Substitutions in a Minibinder Against a Helix-Turn-Helix Domain Protein

The target is a helix-turn-helix domain protein.

Target sequence: MRKFDLQLRALRTKKGLTLTELAEKIGSNYQAVGRWERGTTEITLGDALKVCRVLDCTLDELVGWESAPTIKEQEKRAFELHNKVQQAIDEYQA

Starting binder sequence: SRMARLKARIAREVEEYVAAMGGDAALSPGVQLVVRAFREVARQVDHGIRAARRALRRVRRLSERYFPDAQ

Backbone model:
Amino acid sequence: MRKFDLQLRALRTKKGLTLTELAEKIGSNYQAVGRWERGTTEITLGDALKVCRVLDCTLDELVGWESAPTIKEQEKRAFELHNKVQQAIDEYQA
Amino acid sequence: SRMARLKARIAREVEEYVAAMGGDAALSPGVQLVVRAFREVARQVDHGIRAARRALRRVRRLSERYFPDAQ
Repeated sequence: MRKFDLQLRALRTKKGLTLTELAEKIGSNYQAVGRWERGTTEITLGDALKVCRVLDCTLDELVGWESAPTIKEQEKRAFELHNKVQQAIDEYQA
Repeated sequence: SRMARLKARIAREVEEYVAAMGGDAALSPGVQLVVRAFREVARQVDHGIRAARRALRRVRRLSERYFPDAQ
């Protein structure tokens, strides 16, 4: 089973935020953020989504799913992009 | 305007995709061609919704040519 390699510390420090500053922005506390970074407590999906919003990153980036998507993943996600663009055009005409 | 918001929405989706993949340089050559075509969809919005829809059909054709197994 693949363990997620949480990239929280890397992404937080890249944005120049302290533990306290990040915690304040997501409505948590610095001890919880610290535990997530050390891997002693699992981050919930809800908290992970708040973190992604503050750090302007994707959930895949946060959980270390892939640092560079494979060609197959690039292609798969391009079909998803097509659907999003199609939907935007269709909604404009509705 | 409503058309300007559509153009911005399409452009944003394309650039968010590129950023998520690691930037233009990280894209395979085939995906780079498809992204260029997606950017053209956003530009074609200035020429009307029919033009944007035609441009999107061209993206589909390129994707099928270069990604036949990625469906």

All structures and binding outcomes described here are computed predictions, and none has been measured.

The first mutant is Y17P+M21Q+I49F. In the starting binder, Tyr17 hydrogen-bonds to the backbone of target Gln74 and lies against Arg77, Ala78 and Leu81; Met21 touches target Pro69, Gln74 and Arg77; and Ile49 touches target Ile89, Tyr92 and Gln93. When these substitutions are applied, contact with the target is predicted to weaken greatly. No reliable bound arrangement emerges. Proline may disrupt the first helix, though any of the three changes could contribute.

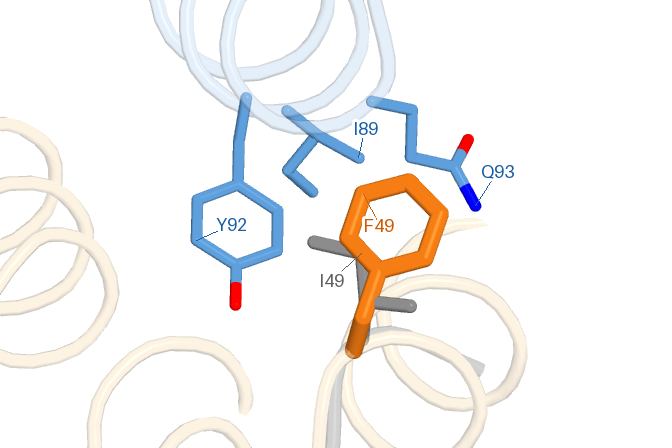
I49F is overlaid on the earlier pose near target Ile89, Tyr92 and Gln93, with the old side chain gray, the new one orange and target residues blue. Dashes in these pictures mark polar contacts in a single prediction; only those that persist from model to model count as bonds in the text.

A26N+R60H changes a loop alanine whose backbone hydrogen-bonds to target Gln74, and an arginine resting on target His82. In essence, it leaves predicted binding as it was, and the starting design remains the running best. His60 only grazes His82, while Asn26 keeps the hydrogen bond, as suits a backbone interaction.

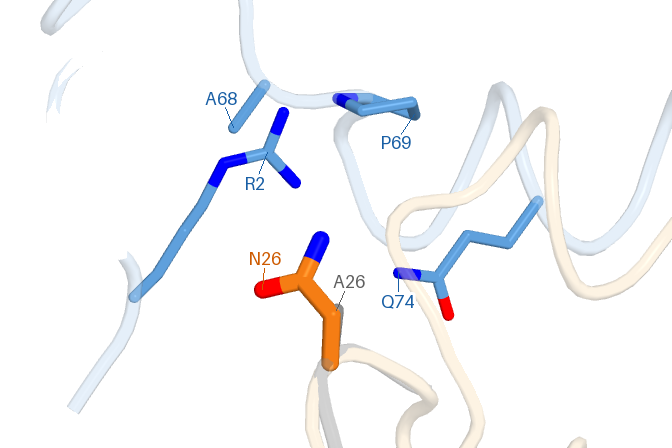
A26N is shown with target Arg2, Ala68, Pro69 and Gln74, the old binder overlaid on the new pose.

In L56M+R60S+A70N, the old leucine touches target His82, Val85, Gln86 and Ile89, the arginine touches His82, and the alanine touches Glu75 and Phe79. This mutant seems inconsequential for predicted binding and is not kept. Met56 preserves the leucine's contacts, Ser60 hydrogen-bonds to His82, and Asn70 bonds to the backbone of Glu75. These gains may offset the loss of binder Ser63 and Phe67 packing on Phe79.

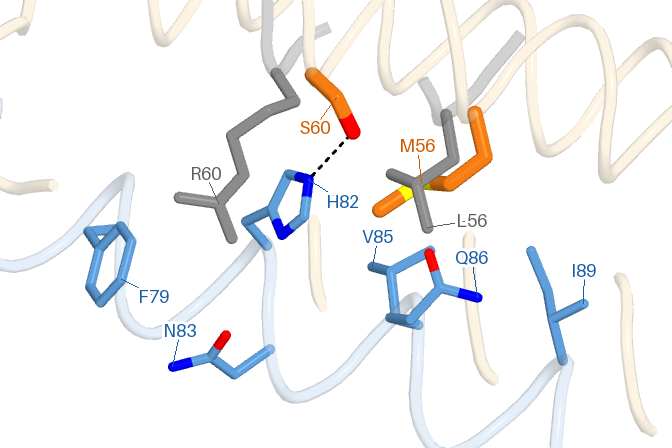
L56M and R60S are shown with target Phe79, His82, Asn83, Val85, Gln86 and Ile89.

E13S+L56E+R60H changes the same leucine and arginine, along with a glutamate salt-bridged to target Lys84. Should it be made, recognition of the target is expected to continue about unaltered, so the running best stays. Ser13 loses the bridge, while Glu56 gives up target Val85 but hydrogen-bonds to His82, which His60 also touches. The bridge appears dispensable here.

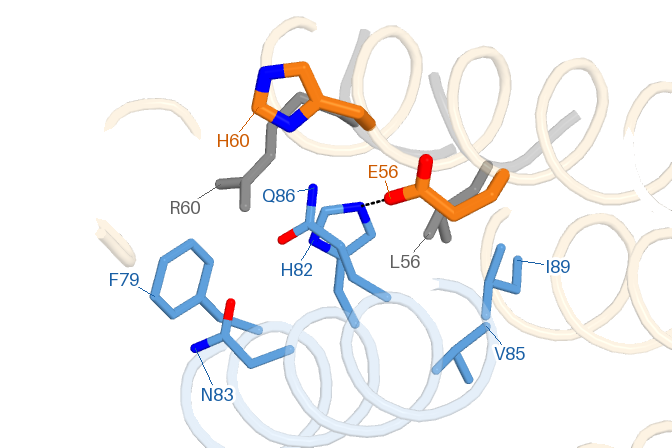
L56E and R60H are shown with target Phe79, His82, Asn83, Val85, Gln86 and Ile89.

R2E+A26P+F38Y alters an arginine that packs against target Tyr92 and bonds to its backbone, the alanine beside target Gln74, and a phenylalanine seated on target Leu81, His82 and Val85. Predicted affinity stands below that of the running best. Pro26 and Tyr38 keep the old contacts, and Tyr38 adds a hydrogen bond to His82, but Glu2 hardly reaches Tyr92. A looser hold on this end of the target helix is one possible cause.

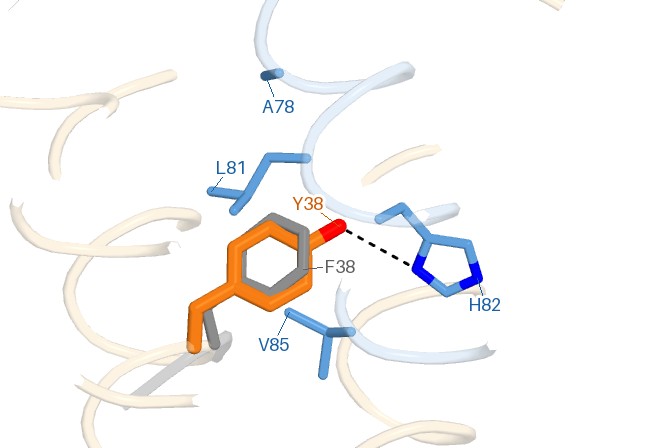
F38Y is shown with target Ala78, Leu81, His82 and Val85.

L6A+A70G shortens a leucine touching target Ala88 and Tyr92 and an alanine touching target Glu75 and Phe79. The model estimates that this diminishes binding. Ala6 reaches only Tyr92, and Gly70 makes no lasting contact. The smaller residues probably leave nonpolar surface uncovered at both ends of the interface.

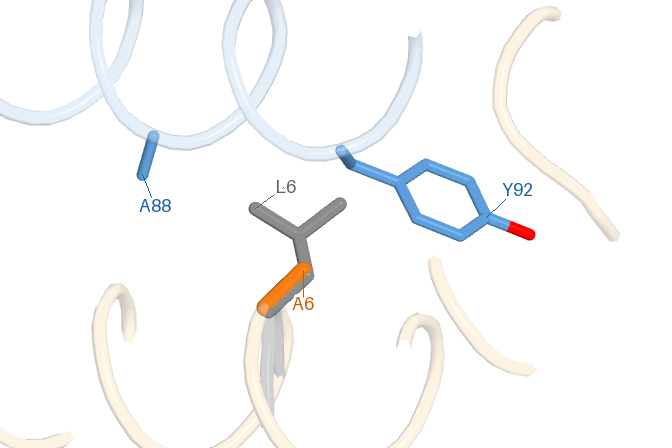
L6A is shown with target Ala88 and Tyr92, the old binder overlaid on the new pose.

In V14A+V31S+Y66R, binder Val31 starts against target Gln74, while Val14 and Tyr66 only brush target Leu81 and Glu75, respectively. With these substitutions, predicted contact with the target weakens. Ser31 hydrogen-bonds to Gln74 and Arg66 forms a salt bridge with target Asp60, but binder Ser63 and Phe67 come off target Phe79. Earlier mutants tolerate that loss, so the contacts do not fully explain the result; the smaller residues may also loosen the binder's own packing.

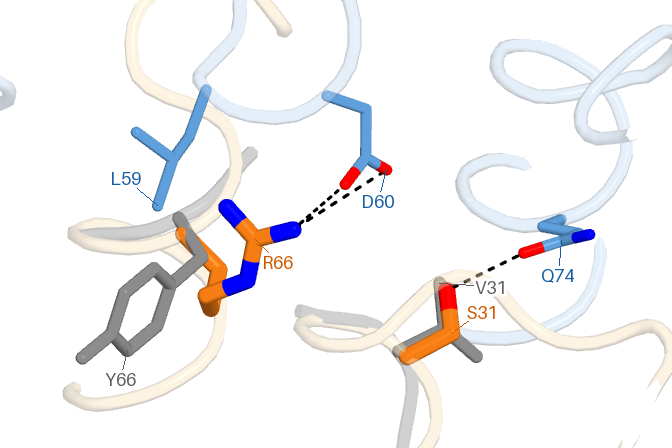
Y66R and V31S are shown with target Leu59, Asp60 and Gln74, the old binder overlaid on the new pose.

R53E+S63M changes two residues of the binder's third helix. Arg53 forms a salt bridge with target Asp90 and a hydrogen bond with Gln93, and Ser63 touches target Phe79. The effect is to boost predicted binding, and this mutant becomes the running best. Glu53 keeps the Gln93 bond and leans on target Ile89, while Met63 spreads across target Ala78, Phe79 and His82. The salt bridges to Asp90 and Lys84 both disappear. Broader nonpolar packing by methionine is a plausible source of the gain, although neither substitution is tested alone.

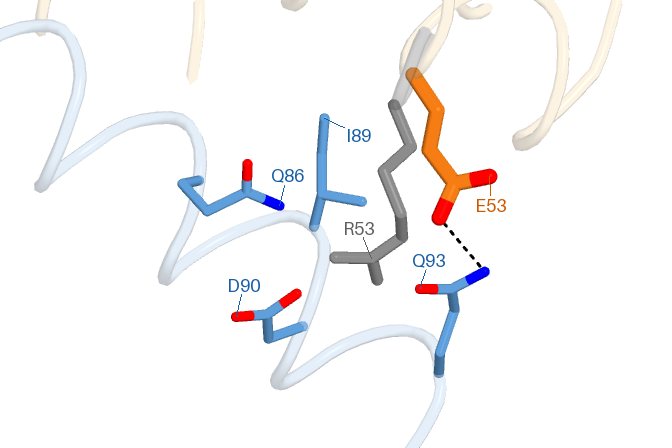
R53E is shown with target Gln86, Ile89, Asp90 and Gln93.

L6S+E13D+L56I replaces binder Leu6, on target Ala88 and Tyr92; Glu13, on target Lys84; and Leu56, now on target His82, Val85 and Gln86. In the running best, this combination appears highly unfavorable to predicted binding. Asp13 makes a salt bridge with Lys84 and Ile56 trades Gln86 for Ile89, but Ser6 scarcely meets Tyr92. As with L6A, lost nonpolar bulk at position 6 is a likely contributor.

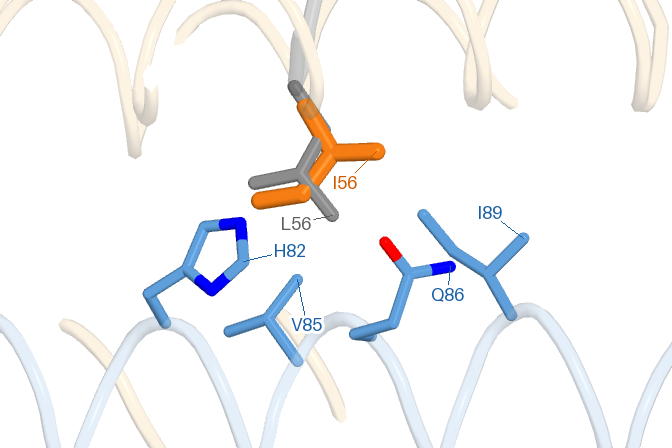
L56I is shown with target His82, Val85, Gln86 and Ile89.

Y17V+M63N+D69H changes the tyrosine spanning target Gln74 to Leu81, the methionine over target Ala78, Phe79 and His82, and an aspartate grazing target Lys72. Should it be made, recognition is expected to deteriorate sharply. Val17 retains only Leu81, Asn63 makes little contact, and His69 has no steady partner. Removing two large side chains probably uncovers much of this stretch of the target helix.

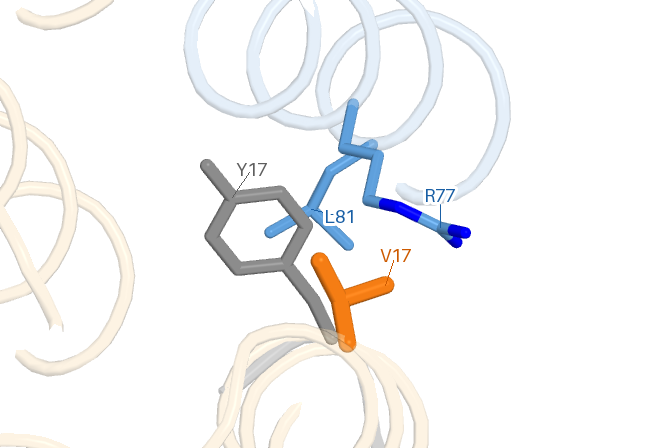
Y17V is shown with target Arg77 and Leu81, the old binder overlaid on the new pose.

L6G+E13K+F38K alters the binder residues lying on target Ala88 and Tyr92, on Lys84, and on Leu81, His82 and Val85, respectively. Computed affinity stands far below that of the running best. No dependable complex is modelled, so the reasons are conjectural: glycine removes packing and favors helix poorly, Lys13 would face another lysine, and Lys38 would put charge on a largely nonpolar patch.

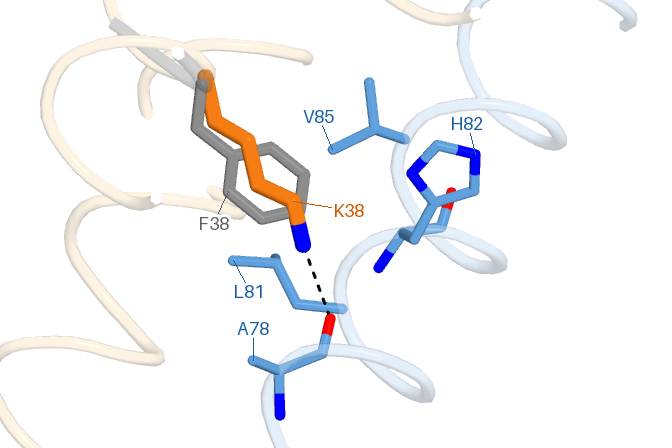
F38K is shown with target Ala78, Leu81, His82 and Val85.

R2F+E53K replaces the arginine bonded to the backbone of target Tyr92 and the glutamate touching target Ile89 and Gln93. The model estimates that binding is diminished. Lys53 keeps both partners, whereas Phe2 packs against Tyr92 without the hydrogen bond. R2E loses that bond too, suggesting that it matters, though neither mutant isolates it.

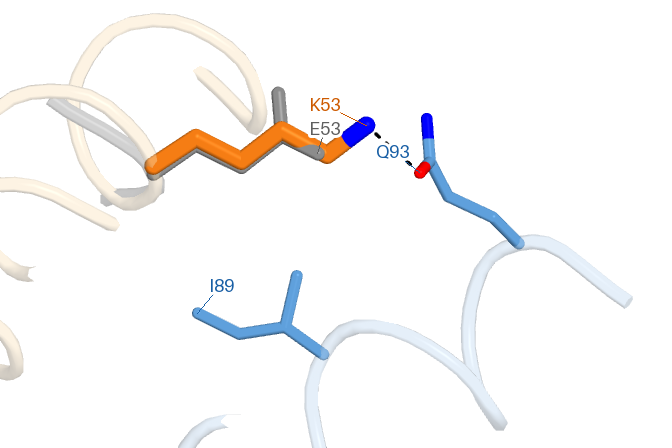
E53K is shown with target Ile89 and Gln93.

L56M+F67Q changes the leucine on target His82, Val85 and Gln86 and a loop phenylalanine on target Glu75 and Phe79. When it is applied, modelled contact with the target weakens. Met56 adds target Ile89, but Gln67 holds only Phe79, and binder Arg60 and Ala70 slip off that ring. Since Met56 is tolerated in an earlier mutant, losing the aromatic side chain at 67 is the likelier cause.

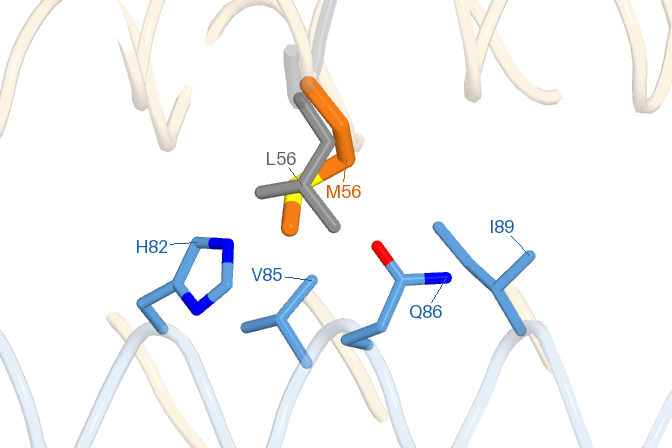
L56M is shown with target His82, Val85, Gln86 and Ile89.

In E13L+I49P+E53R, the old Glu13 touches target Lys84, Ile49 touches target Ile89, Tyr92 and Gln93, and Glu53 touches Ile89 and Gln93. The net effect leaves predicted binding about as it was, and the mutant is not kept. Leu13 adds target Val85 and Arg53 restores the bridge to target Asp90, but Pro49 loses Ile89 and binder Met3 leaves Tyr92. Gains and losses may cancel.

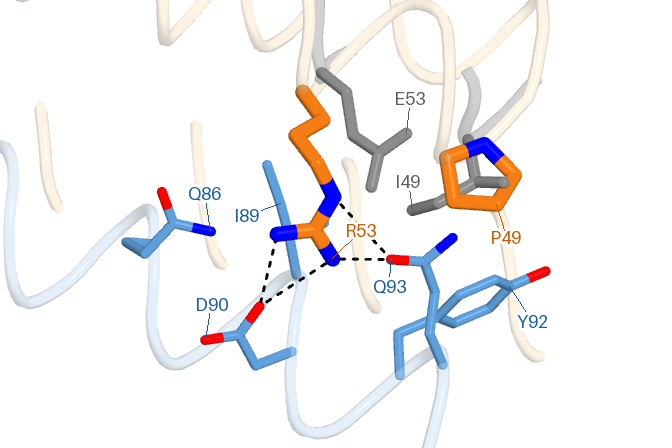
I49P and E53R are shown with target Gln86, Ile89, Asp90, Tyr92 and Gln93.

E13L+G30D+R58H again replaces the glutamate on target Lys84, together with two residues that have no stable target contact. It appears favorable to predicted binding and becomes the running best. Leu13 packs against both Lys84 and Val85, while Asp30 and His58 stay clear of the target. Leucine suits the lysine's hydrocarbon stem and the neighboring valine, making it the likely contributor, though the other two could act through the binder's fold.

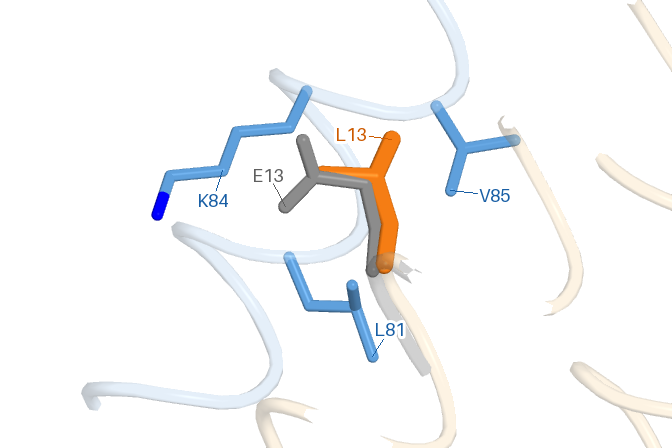
E13L is shown with target Leu81, Lys84 and Val85.

M3W+A70R enlarges a methionine on target Tyr92 and the alanine on target Glu75 and Phe79. Should it be made, predicted recognition deteriorates. Trp3 still touches only Tyr92, and Arg70 finds no lasting partner despite the nearby glutamate. As with Gly70, the loss of loop contact may be responsible.

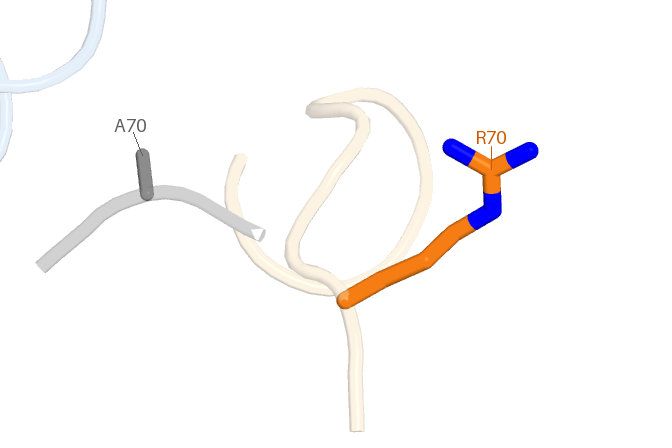
A70R is shown with the old binder overlaid on the new pose and no target residue near enough to draw.

F38L+F67Y changes the phenylalanine on target Leu81, His82 and Val85 and the one on target Glu75 and Phe79. Predicted affinity stands below that of the running best. Tyr67 preserves its contacts, but Leu38 reaches only Leu81, suggesting that leucine is too small to span this central patch.

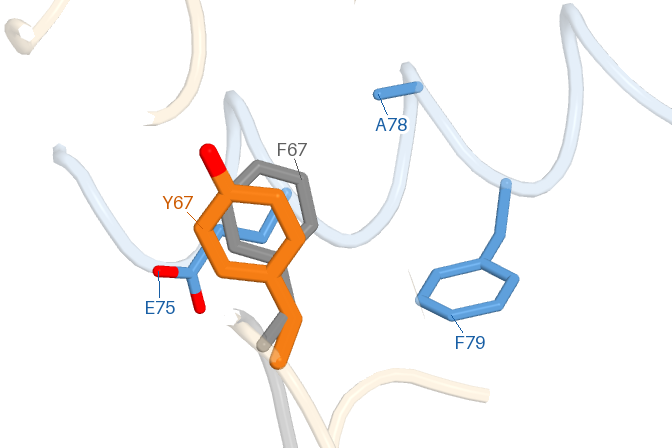
F67Y is shown with target Glu75, Ala78 and Phe79.

The best design overall carries E13L+G30D+R53E+R58H+S63M. It is predicted to bind far better than the starting design, with a confidently modelled interface.

Final binder sequence: SRMARLKARIARLVEEYVAAMGGDAALSPDVQLVVRAFREVARQVDHGIRAAERALRHVRRLMERYFPDAQ

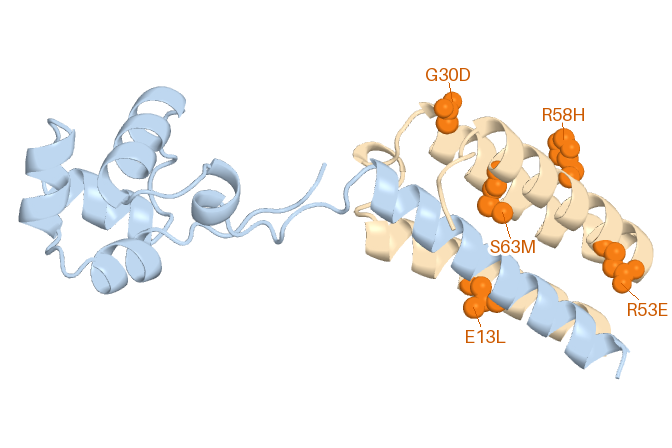
The final complex is shown with the target pale blue, the binder pale orange and side chains differing from the start as orange spheres.

The predictions favor broad, mostly nonpolar coverage of the target's C-terminal helix, although each position is judged from combined substitutions. At one end, they favor binder Tyr17 and Met21 around target Gln74 and Arg77, with a long nonpolar Met63, an aromatic Phe67 and a small Ala70 around target Phe79. In the middle, binder Phe38 spans target Leu81, His82 and Val85, and Leu13 covers Lys84 and Val85. At the other end, binder Leu6 and Ile49 pack around target Tyr92, and Arg2 bonds to its backbone. Binder positions 56 and 60 accept some polar replacements, and salt bridges to target Lys84 and Asp90 appear dispensable. The predictions argue against shrinking binder residues 6, 17, 38 or 63, placing proline at 17 or charge at 38, using glycine or arginine at 70, and giving up packing for an extra polar contact.